Biochemist: This site asks one antibody surface to solve several problems at once. The target offers amides (N6, Q8, N24, N110), greasy or aromatic side chains (F10, V12, L109, V113), an acid (E112) and two lysines (K108, K116), all close together. The target is the 4-fold beta flower domain-containing protein from Flavobacteriaceae, perhaps one domain of it, and the binder is an antibody Fv. Residues are numbered sequentially along each chain.

Target: MQAIYNKQGFTVGWLSGKDLYTTNGYFIGYLIGNAVYNHKSQYCGTLKQSFFRDYNGNVVGFLKGAKGGPSLPSLKSLPNKPIKKSRASTKVAPPAPSAKPSKPSWSKLNWEVFMK

Starting Fv, HC then LC: VH: QVQLTESGPGLVAPSQSLSITCTVSGFSLTDYHIHWVRQPPGKGLEWLVVIYSYGSTDYNSALKSRLSISKDNSKSQVFLKMNSLQTDDTAMYYCARGFGDDYWGQGTTLTVSS VL: DIELTQSPATLSVTPGDSVSLSCRASQSVRPHLHWYQQKSHESPRLLIKYIETLDSGIPSRFSGSGSGTDFTLSINSVETEDFGMYFCQQYLESPYTFGGGTKLEIK

Computed backbone of the complex, before any changes:
Amino acid sequence: MQAIYNKQGFTVGWLSGKDLYTTNGYFIGYLIGNAVYNHKSQYCGTLKQSFFRDYNGNVVGFLKGAKGGPSLPSLKSLPNKPIKKSRASTKVAPPAPSAKPSKPSWSKLNWEVFMK
Amino acid sequence: QVQLTESGPGLVAPSQSLSITCTVSGFSLTDYHIHWVRQPPGKGLEWLVVIYSYGSTDYNSALKSRLSISKDNSKSQVFLKMNSLQTDDTAMYYCARGFGDDYWGQGTTLTVSS
Amino acid sequence: DIELTQSPATLSVTPGDSVSLSCRASQSVRPHLHWYQQKSHESPRLLIKYIETLDSGIPSRFSGSGSGTDFTLSINSVETEDFGMYFCQQYLESPYTFGGGTKLEIK
């Protein structure tokens, strides 16, 4: 599992393989290529160069080692990795829309709003 | 069985600091965000601050210089502090578990008066 | 900051009337718009989440609608228990904000 960090350096979720989990191990979404989908198979944004970006190209979260975006915070202490809960079945995801240009700014969305 | 209960000093003199505690039961603070909202007498609701389940915070920009929030997950307590109190800080203070999720405390009244 | 403007400030109605309460946002907040009811001397109560979804236990006479920036709470056949304050609230981005409220009172 890789920690997903917010603009304050807190772990907001986990990436495991292609699947996204809450800090408590609940399945909340998945990746297809660079496209990020929530558990209802709705398009949320992209993961490129270790940056999660909203539909306007602003950064909502990042993986360790991300470069080429906004200034990154100091990382907070990593929480205990959760036990993964049952992965729900998902509908067939629709095609991703064209991504907006990547911006060097933070999204105003928190992680939960982004994944909703 | 979910409950939130606010406790605070009731009456505070101007220029002093407020410290109020939200004690929660029936859920873990590692699973849910906690917000503070206040309501002056006869007026509307004003959002103050959130502490997220993971520890991050966001503040009302107009009050940010006077507010701080923290929590103790093991004690199921969230702490709101506000400095430099003025009479217009007189209000009912609520803690609430997330918006779109219907759990509010009963509130605690703060009166700022000499 | 996202500003929410509610109108009217006060509605005076007789039980059995149907009413609509307006909330206008300074920018799009879809779908992160919620409605709360507050009766005298009580904590706020969630009525409607995400523009149109009734919270558990809320009577079907309540409904929500809207698009982009303009949102409506409707009460079909007001009951005496419905009198009180109604607030809209956005949860799209911080600072999270409430509208100024609409008071529903008996005529």

Structural biologist: All the structures and binding outcomes we discuss come from a structure prediction model; none is a laboratory measurement. In the starting model, HC reaches N24 through CDR-H1 and the N6–V12 stretch through CDR-H2, while LC covers L109, V113 and the lysines.

Biochemist: Take HC D58N first. D58 sits in CDR-H2 and only grazes the target's Q8. What does losing the charge do?

Structural biologist: Predicted affinity falls sharply, and the model no longer settles on a reliable pose, so there are no new contacts to read. The negative charge may matter here beyond its slight contact with Q8. The parent stays as it was.

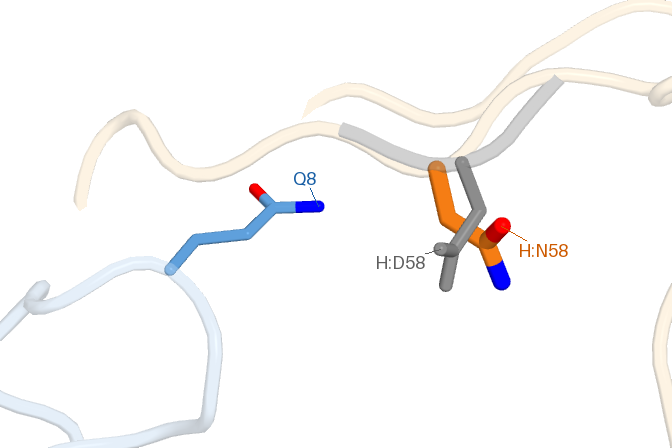
HC D58N laid onto the parent's pose, with the old side chain in gray, the new one in orange and the target's Q8 in blue. The close-ups each come from a single predicted structure, whose polar contacts are dashed; the text follows the consensus of the predictions, so the two can differ.

Biochemist: Now a double mutant, HC D31Q with HC Y54T. D31, in CDR-H1, hydrogen-bonds to the target's N24. Y54, in CDR-H2, lies against V12 and E112 and also hydrogen-bonds to E112.

Structural biologist: Again the predicted affinity drops a long way and the pose is lost. Threonine is much smaller than tyrosine and has no ring, so it probably covers V12 poorly. The mutations came together, though, so the blame can't be divided, and neither is kept.

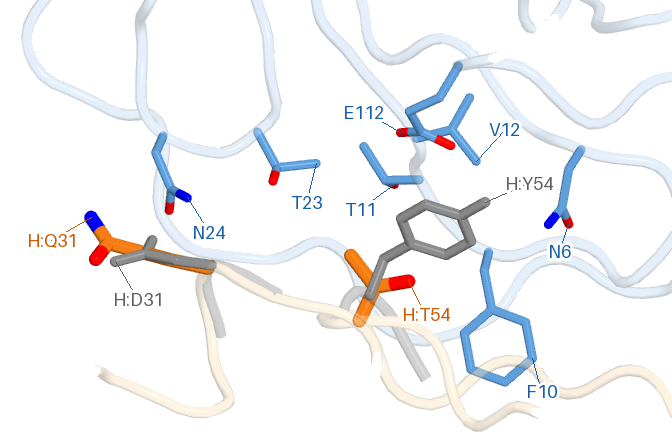
HC Y54T and HC D31Q laid onto the parent's pose, with target residues including V12, N24 and E112.

Biochemist: What about HC G98L? G98 is in CDR-H3 and has no steady contact with the target.

Structural biologist: A large fall in predicted affinity, with no dependable pose. Contacts can't explain it, since the glycine had none to lose. The parent keeps G98.

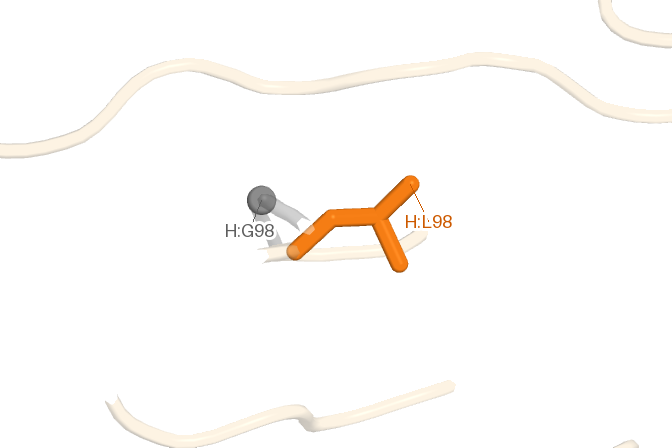
HC G98L laid onto the parent's pose, where no target residue is close enough to be drawn.

Biochemist: On the light chain, try LC H32D plus LC Y50E. H32, in CDR-L1, rests on the target's V113 and K116, and Y50, in CDR-L2, rests on K116. Two acids near a lysine sound attractive.

Structural biologist: The model disagrees: predicted affinity falls steeply and no trustworthy pose remains. An acid at 32 probably suits greasy V113 badly, whatever it might offer K116. The pair doesn't show which mutation does the harm, and both are dropped.

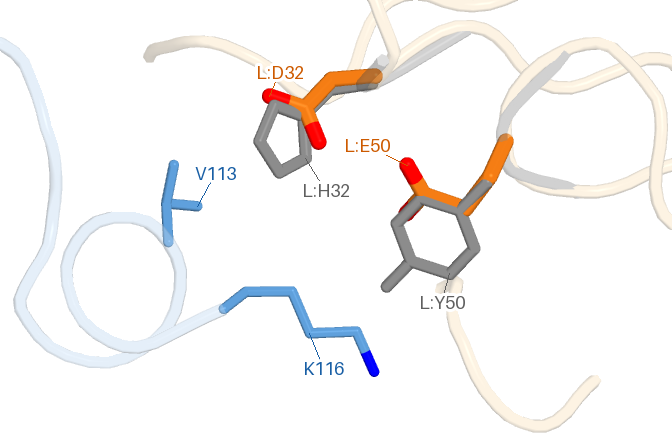
LC H32D and LC Y50E laid onto the parent's pose, near the target's V113 and K116.

Biochemist: HC G55D puts a charged side chain in CDR-H2, where G55 just brushes the target's F10.

Structural biologist: This mutant also loses its pose, and its predicted affinity is far below the parent's. Any side chain may crowd this spot beside F10, where glycine has none. G55 stays.

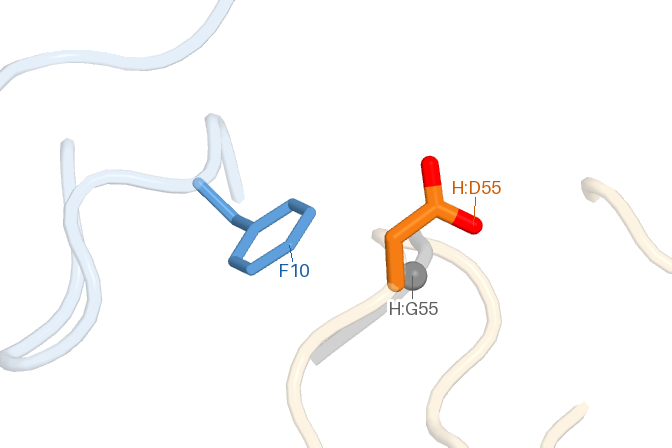
HC G55D laid onto the parent's pose, beside the target's F10.

Biochemist: Next is LC Y91L, in CDR-L3. Y91 touches the target's N110 and V113 only lightly.

Structural biologist: Here predicted affinity rises clearly, and L91 is carried forward in a new parent. L91 still makes only light contact with V113 and no longer reaches N110. A smaller, nonpolar side chain may suit V113 better, but such thin contacts explain little of the gain.

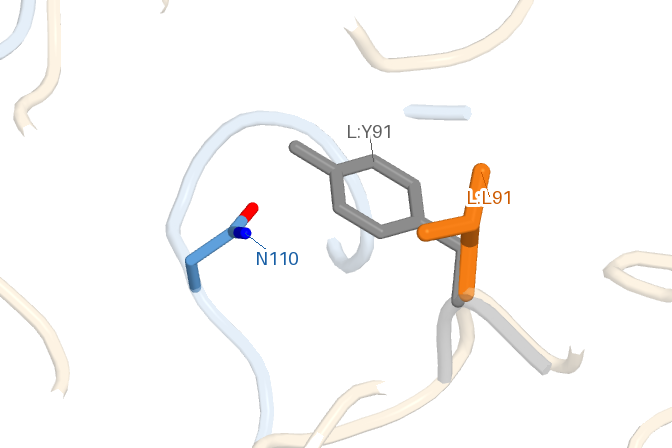
LC Y91L, with the target's N110.

Biochemist: On that parent, combine HC Y52R with LC Y50Q. Y52, in CDR-H2, lies against the target's N110 and hydrogen-bonds to it; Y50 still covers K116.

Structural biologist: Predicted affinity collapses, and so does confidence in the pose. Arginine lacks the flat aromatic ring that tyrosine lays on N110, which may be part of the problem. With two mutations at once, that remains a guess. The parent is unchanged.

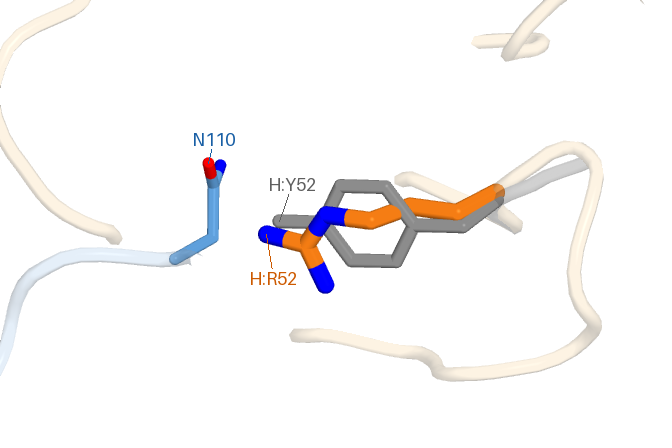
HC Y52R laid onto the parent's pose, beside the target's N110.

Biochemist: HC D58A with HC F99P, then. D58 lightly touches the target's K7 and Q8, and F99, in CDR-H3, lightly touches N110.

Structural biologist: Another large loss of predicted affinity, with no pose to rely on. D58A removes the same negative charge as D58N did, so a need for that charge would fit both results. F99P also removes an aromatic ring, and its share is unknown. Neither mutation stays.

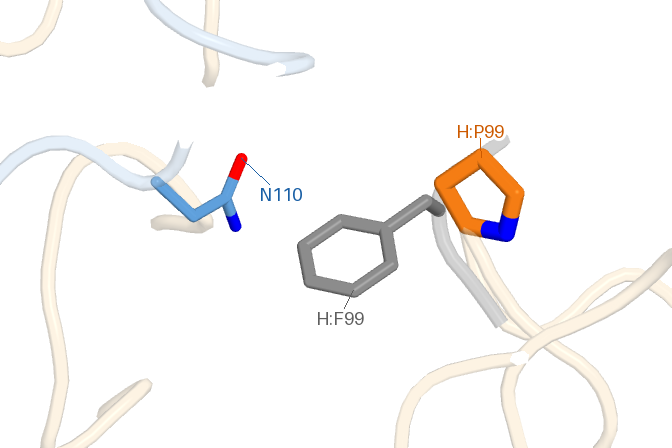
HC F99P laid onto the parent's pose, near the target's N110.

Biochemist: Try HC H33S together with HC G98L. H33, in CDR-H1, has slight contact with the target's E112; G98 still has no steady partner.

Structural biologist: Predicted affinity rises sharply, and both mutations enter the parent. S33 now hydrogen-bonds to E112, a sensible match between a small polar residue and an acid. T30 adds a side-chain hydrogen bond to N24 alongside one from its backbone, and Y54 hydrogen-bonds to N110. In exchange, Y52 loses its hydrogen bond to N110, and LC H32 and Y50 ease off K116. L98 itself still makes no steady contact. G98L fared badly alone in the earlier parent, so its effect seems to depend on context, but H33S was never tested by itself.

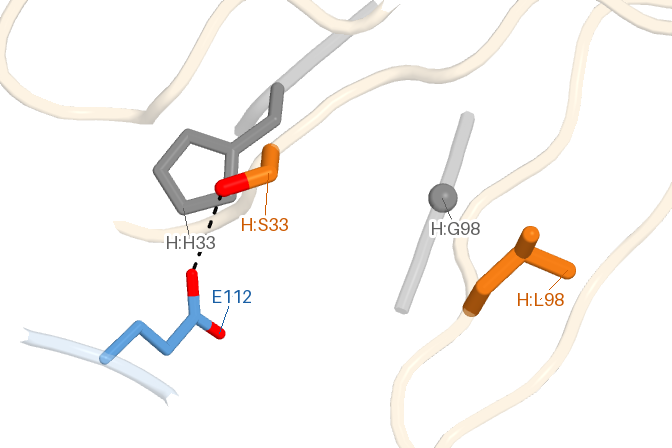
HC H33S and HC G98L, with the target's E112.

Biochemist: Could that spot take an acid? The mutant is HC S33D with HC Y54W. S33 hydrogen-bonds to the target's E112, while Y54 covers V12 and hydrogen-bonds to N110.

Structural biologist: Predicted affinity plunges and the pose becomes unreliable. D33 would set one negative charge near another, E112, and repulsion is a plausible cause. Y54W changes at the same time, so this isn't proof. The parent keeps S33 and Y54.

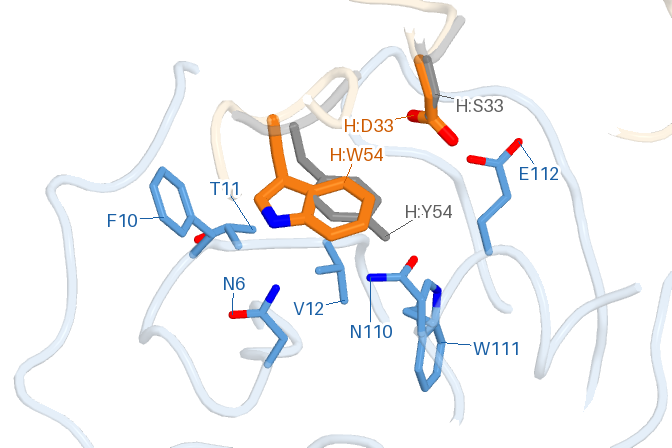
HC Y54W and HC S33D laid onto the parent's pose, with target residues including V12, N110 and E112.

Biochemist: Then test HC Y54W alone, from the same tyrosine contacts.

Structural biologist: Predicted affinity falls, though less drastically than in the double mutant, and the pose holds. W54 lies against F10, V12 and N110 but gives up the hydrogen bond to N110. Around it, Y52 leaves N110, S56 loses its hydrogen bond to N6, and T30's backbone bond moves from N24 to T23. S28 and D31 gain hydrogen bonds to N24 and T22. Tryptophan's extra bulk may disturb its neighbors more than its added surface helps. Y54 remains.

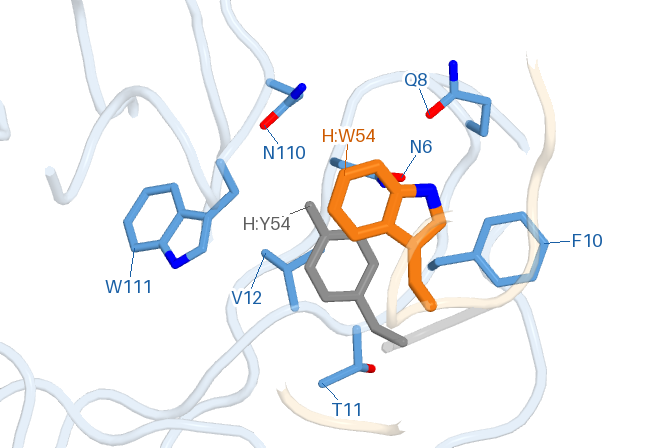
HC Y54W, with target residues including F10, V12 and N110.

Biochemist: HC S33A with HC S56A removes two hydroxyls. S33 bonds to the target's E112; S56, in CDR-H2, hydrogen-bonds to N6 and lies against Q8 and F10.

Structural biologist: A large fall in predicted affinity, this time with contacts to inspect. A33 merely grazes E112, and A56 keeps only F10. T57's backbone loses its hydrogen bond to Q8, and F99 no longer lies against E112, though Y54 gains contact with F10. Alanine can't replace a serine's side-chain hydrogen bond, which probably hurts, but the two sites aren't separated. Both serines stay.

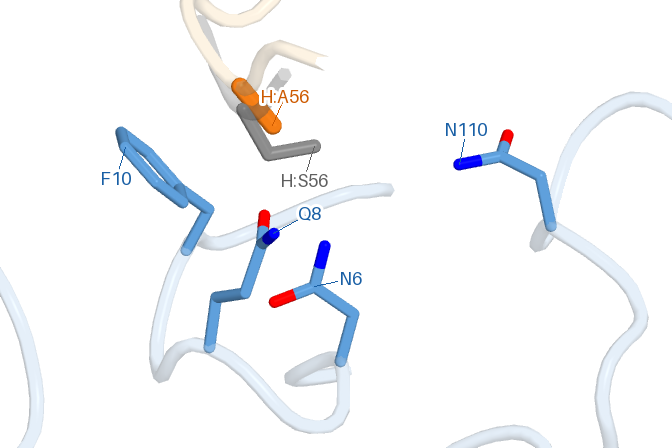
HC S56A, with the target's N6, Q8, F10 and N110.

Biochemist: LC L91Y brings back the original tyrosine, here alongside LC E93S. L91 grazes the target's V113, and E93, also in CDR-L3, sits against K108.

Structural biologist: Predicted affinity drops far below the parent's, even though Y91 now lies fully against V113 and S93 still touches K108. S56 trades its packing on Q8 for a hydrogen bond, and F99's backbone gains one to K116. Contacts alone don't account for the fall. Losing E93's negative charge beside a lysine is one possible reason. L91 and E93 are retained.

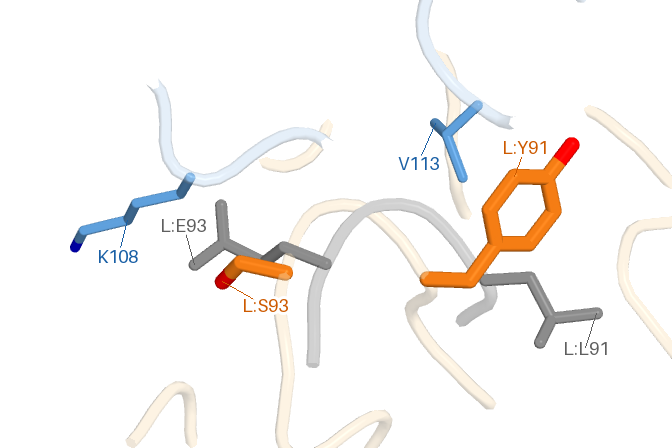
LC E93S and LC L91Y, with the target's K108 and V113.

Biochemist: HC Y52A with HC G55W shrinks one CDR-H2 side chain and adds a big one nearby. Y52 covers the target's N110, and G55 brushes F10.

Structural biologist: The pose is lost and predicted affinity falls heavily. Alanine gives up the tyrosine's broad contact with N110, a likely cost, while W55 may crowd F10's surroundings. The pair can't tell us which matters more, and the parent stands.

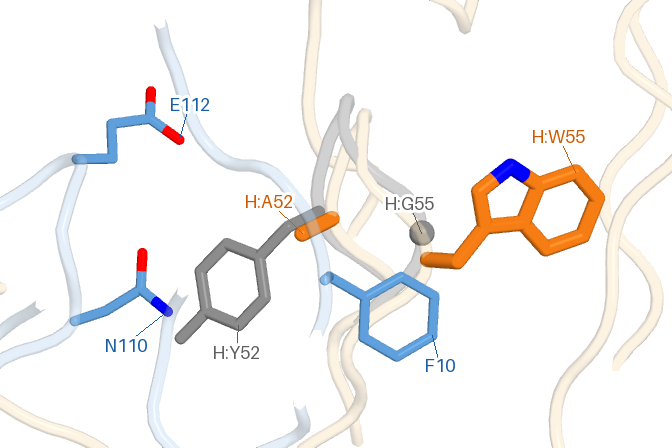
HC Y52A and HC G55W laid onto the parent's pose, with the target's F10, N110 and E112.

Biochemist: And LC Y50Q by itself? In this parent, Y50 has only a glancing contact with the target's K116.

Structural biologist: Predicted affinity hardly moves. Q50 grazes K40 instead, and HC F99 now lies against K116. Y50 had little contact to lose, which probably explains the tolerance. With no gain, the parent keeps Y50.

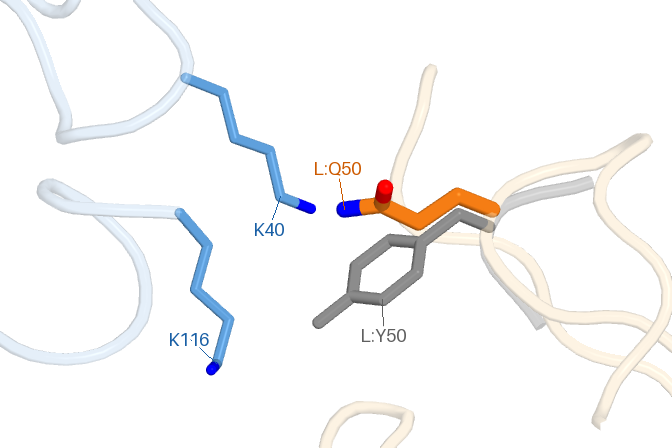
LC Y50Q, with the target's K40 and K116.

Biochemist: So which design is the overall best?

Structural biologist: The parent carrying LC Y91L, HC H33S and HC G98L. Its predicted affinity is far above the starting design's, and its modelled interface is confident.

Final Fv, HC then LC: VH: QVQLTESGPGLVAPSQSLSITCTVSGFSLTDYSIHWVRQPPGKGLEWLVVIYSYGSTDYNSALKSRLSISKDNSKSQVFLKMNSLQTDDTAMYYCARLFGDDYWGQGTTLTVSS VL: DIELTQSPATLSVTPGDSVSLSCRASQSVRPHLHWYQQKSHESPRLLIKYIETLDSGIPSRFSGSGSGTDFTLSINSVETEDFGMYFCQQLLESPYTFGGGTKLEIK

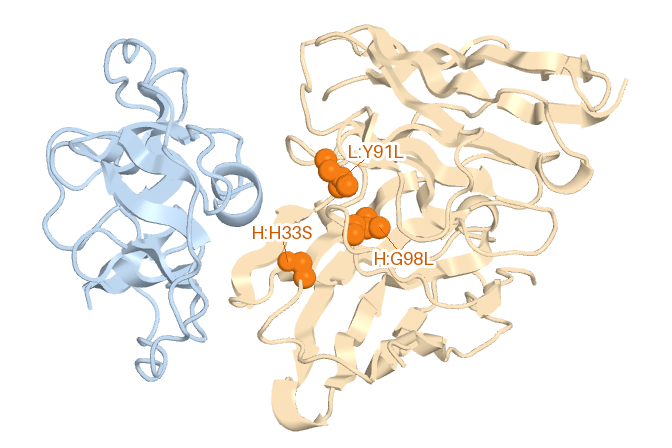
The whole final complex, with the target in pale blue, the binder in pale orange and the side chains that differ from the start as orange spheres.

Biochemist: What does this target want from a binder?

Structural biologist: The predictions favor a small, uncharged, hydrogen-bonding residue at HC 33, facing E112; serine fits, while alanine and aspartate appeared only in losing pairs. At HC 54 they favor tyrosine, which covers V12 and bonds to N110. Tryptophan alone lowers predicted affinity, and threonine failed alongside another change.

HC Y52 probably needs its ring against N110, and HC S56 its hydroxyl near N6, though both were tested only in pairs. HC T30 and D31 hold N24, and T57's backbone holds Q8. Keep the acid at HC 58 and the glycine at HC 55.

On LC, leucine at 91 is favored near V113. E93 beside K108 looks worth keeping, as does an uncharged residue at 32 against V113, but neither was isolated. LC 50 tolerates glutamine in the final parent. HC L98 is favored only together with S33, and the contacts don't say why.

Above all, avoid placing an acid opposite E112, crowding F10, or trading away polar groups that already have partners.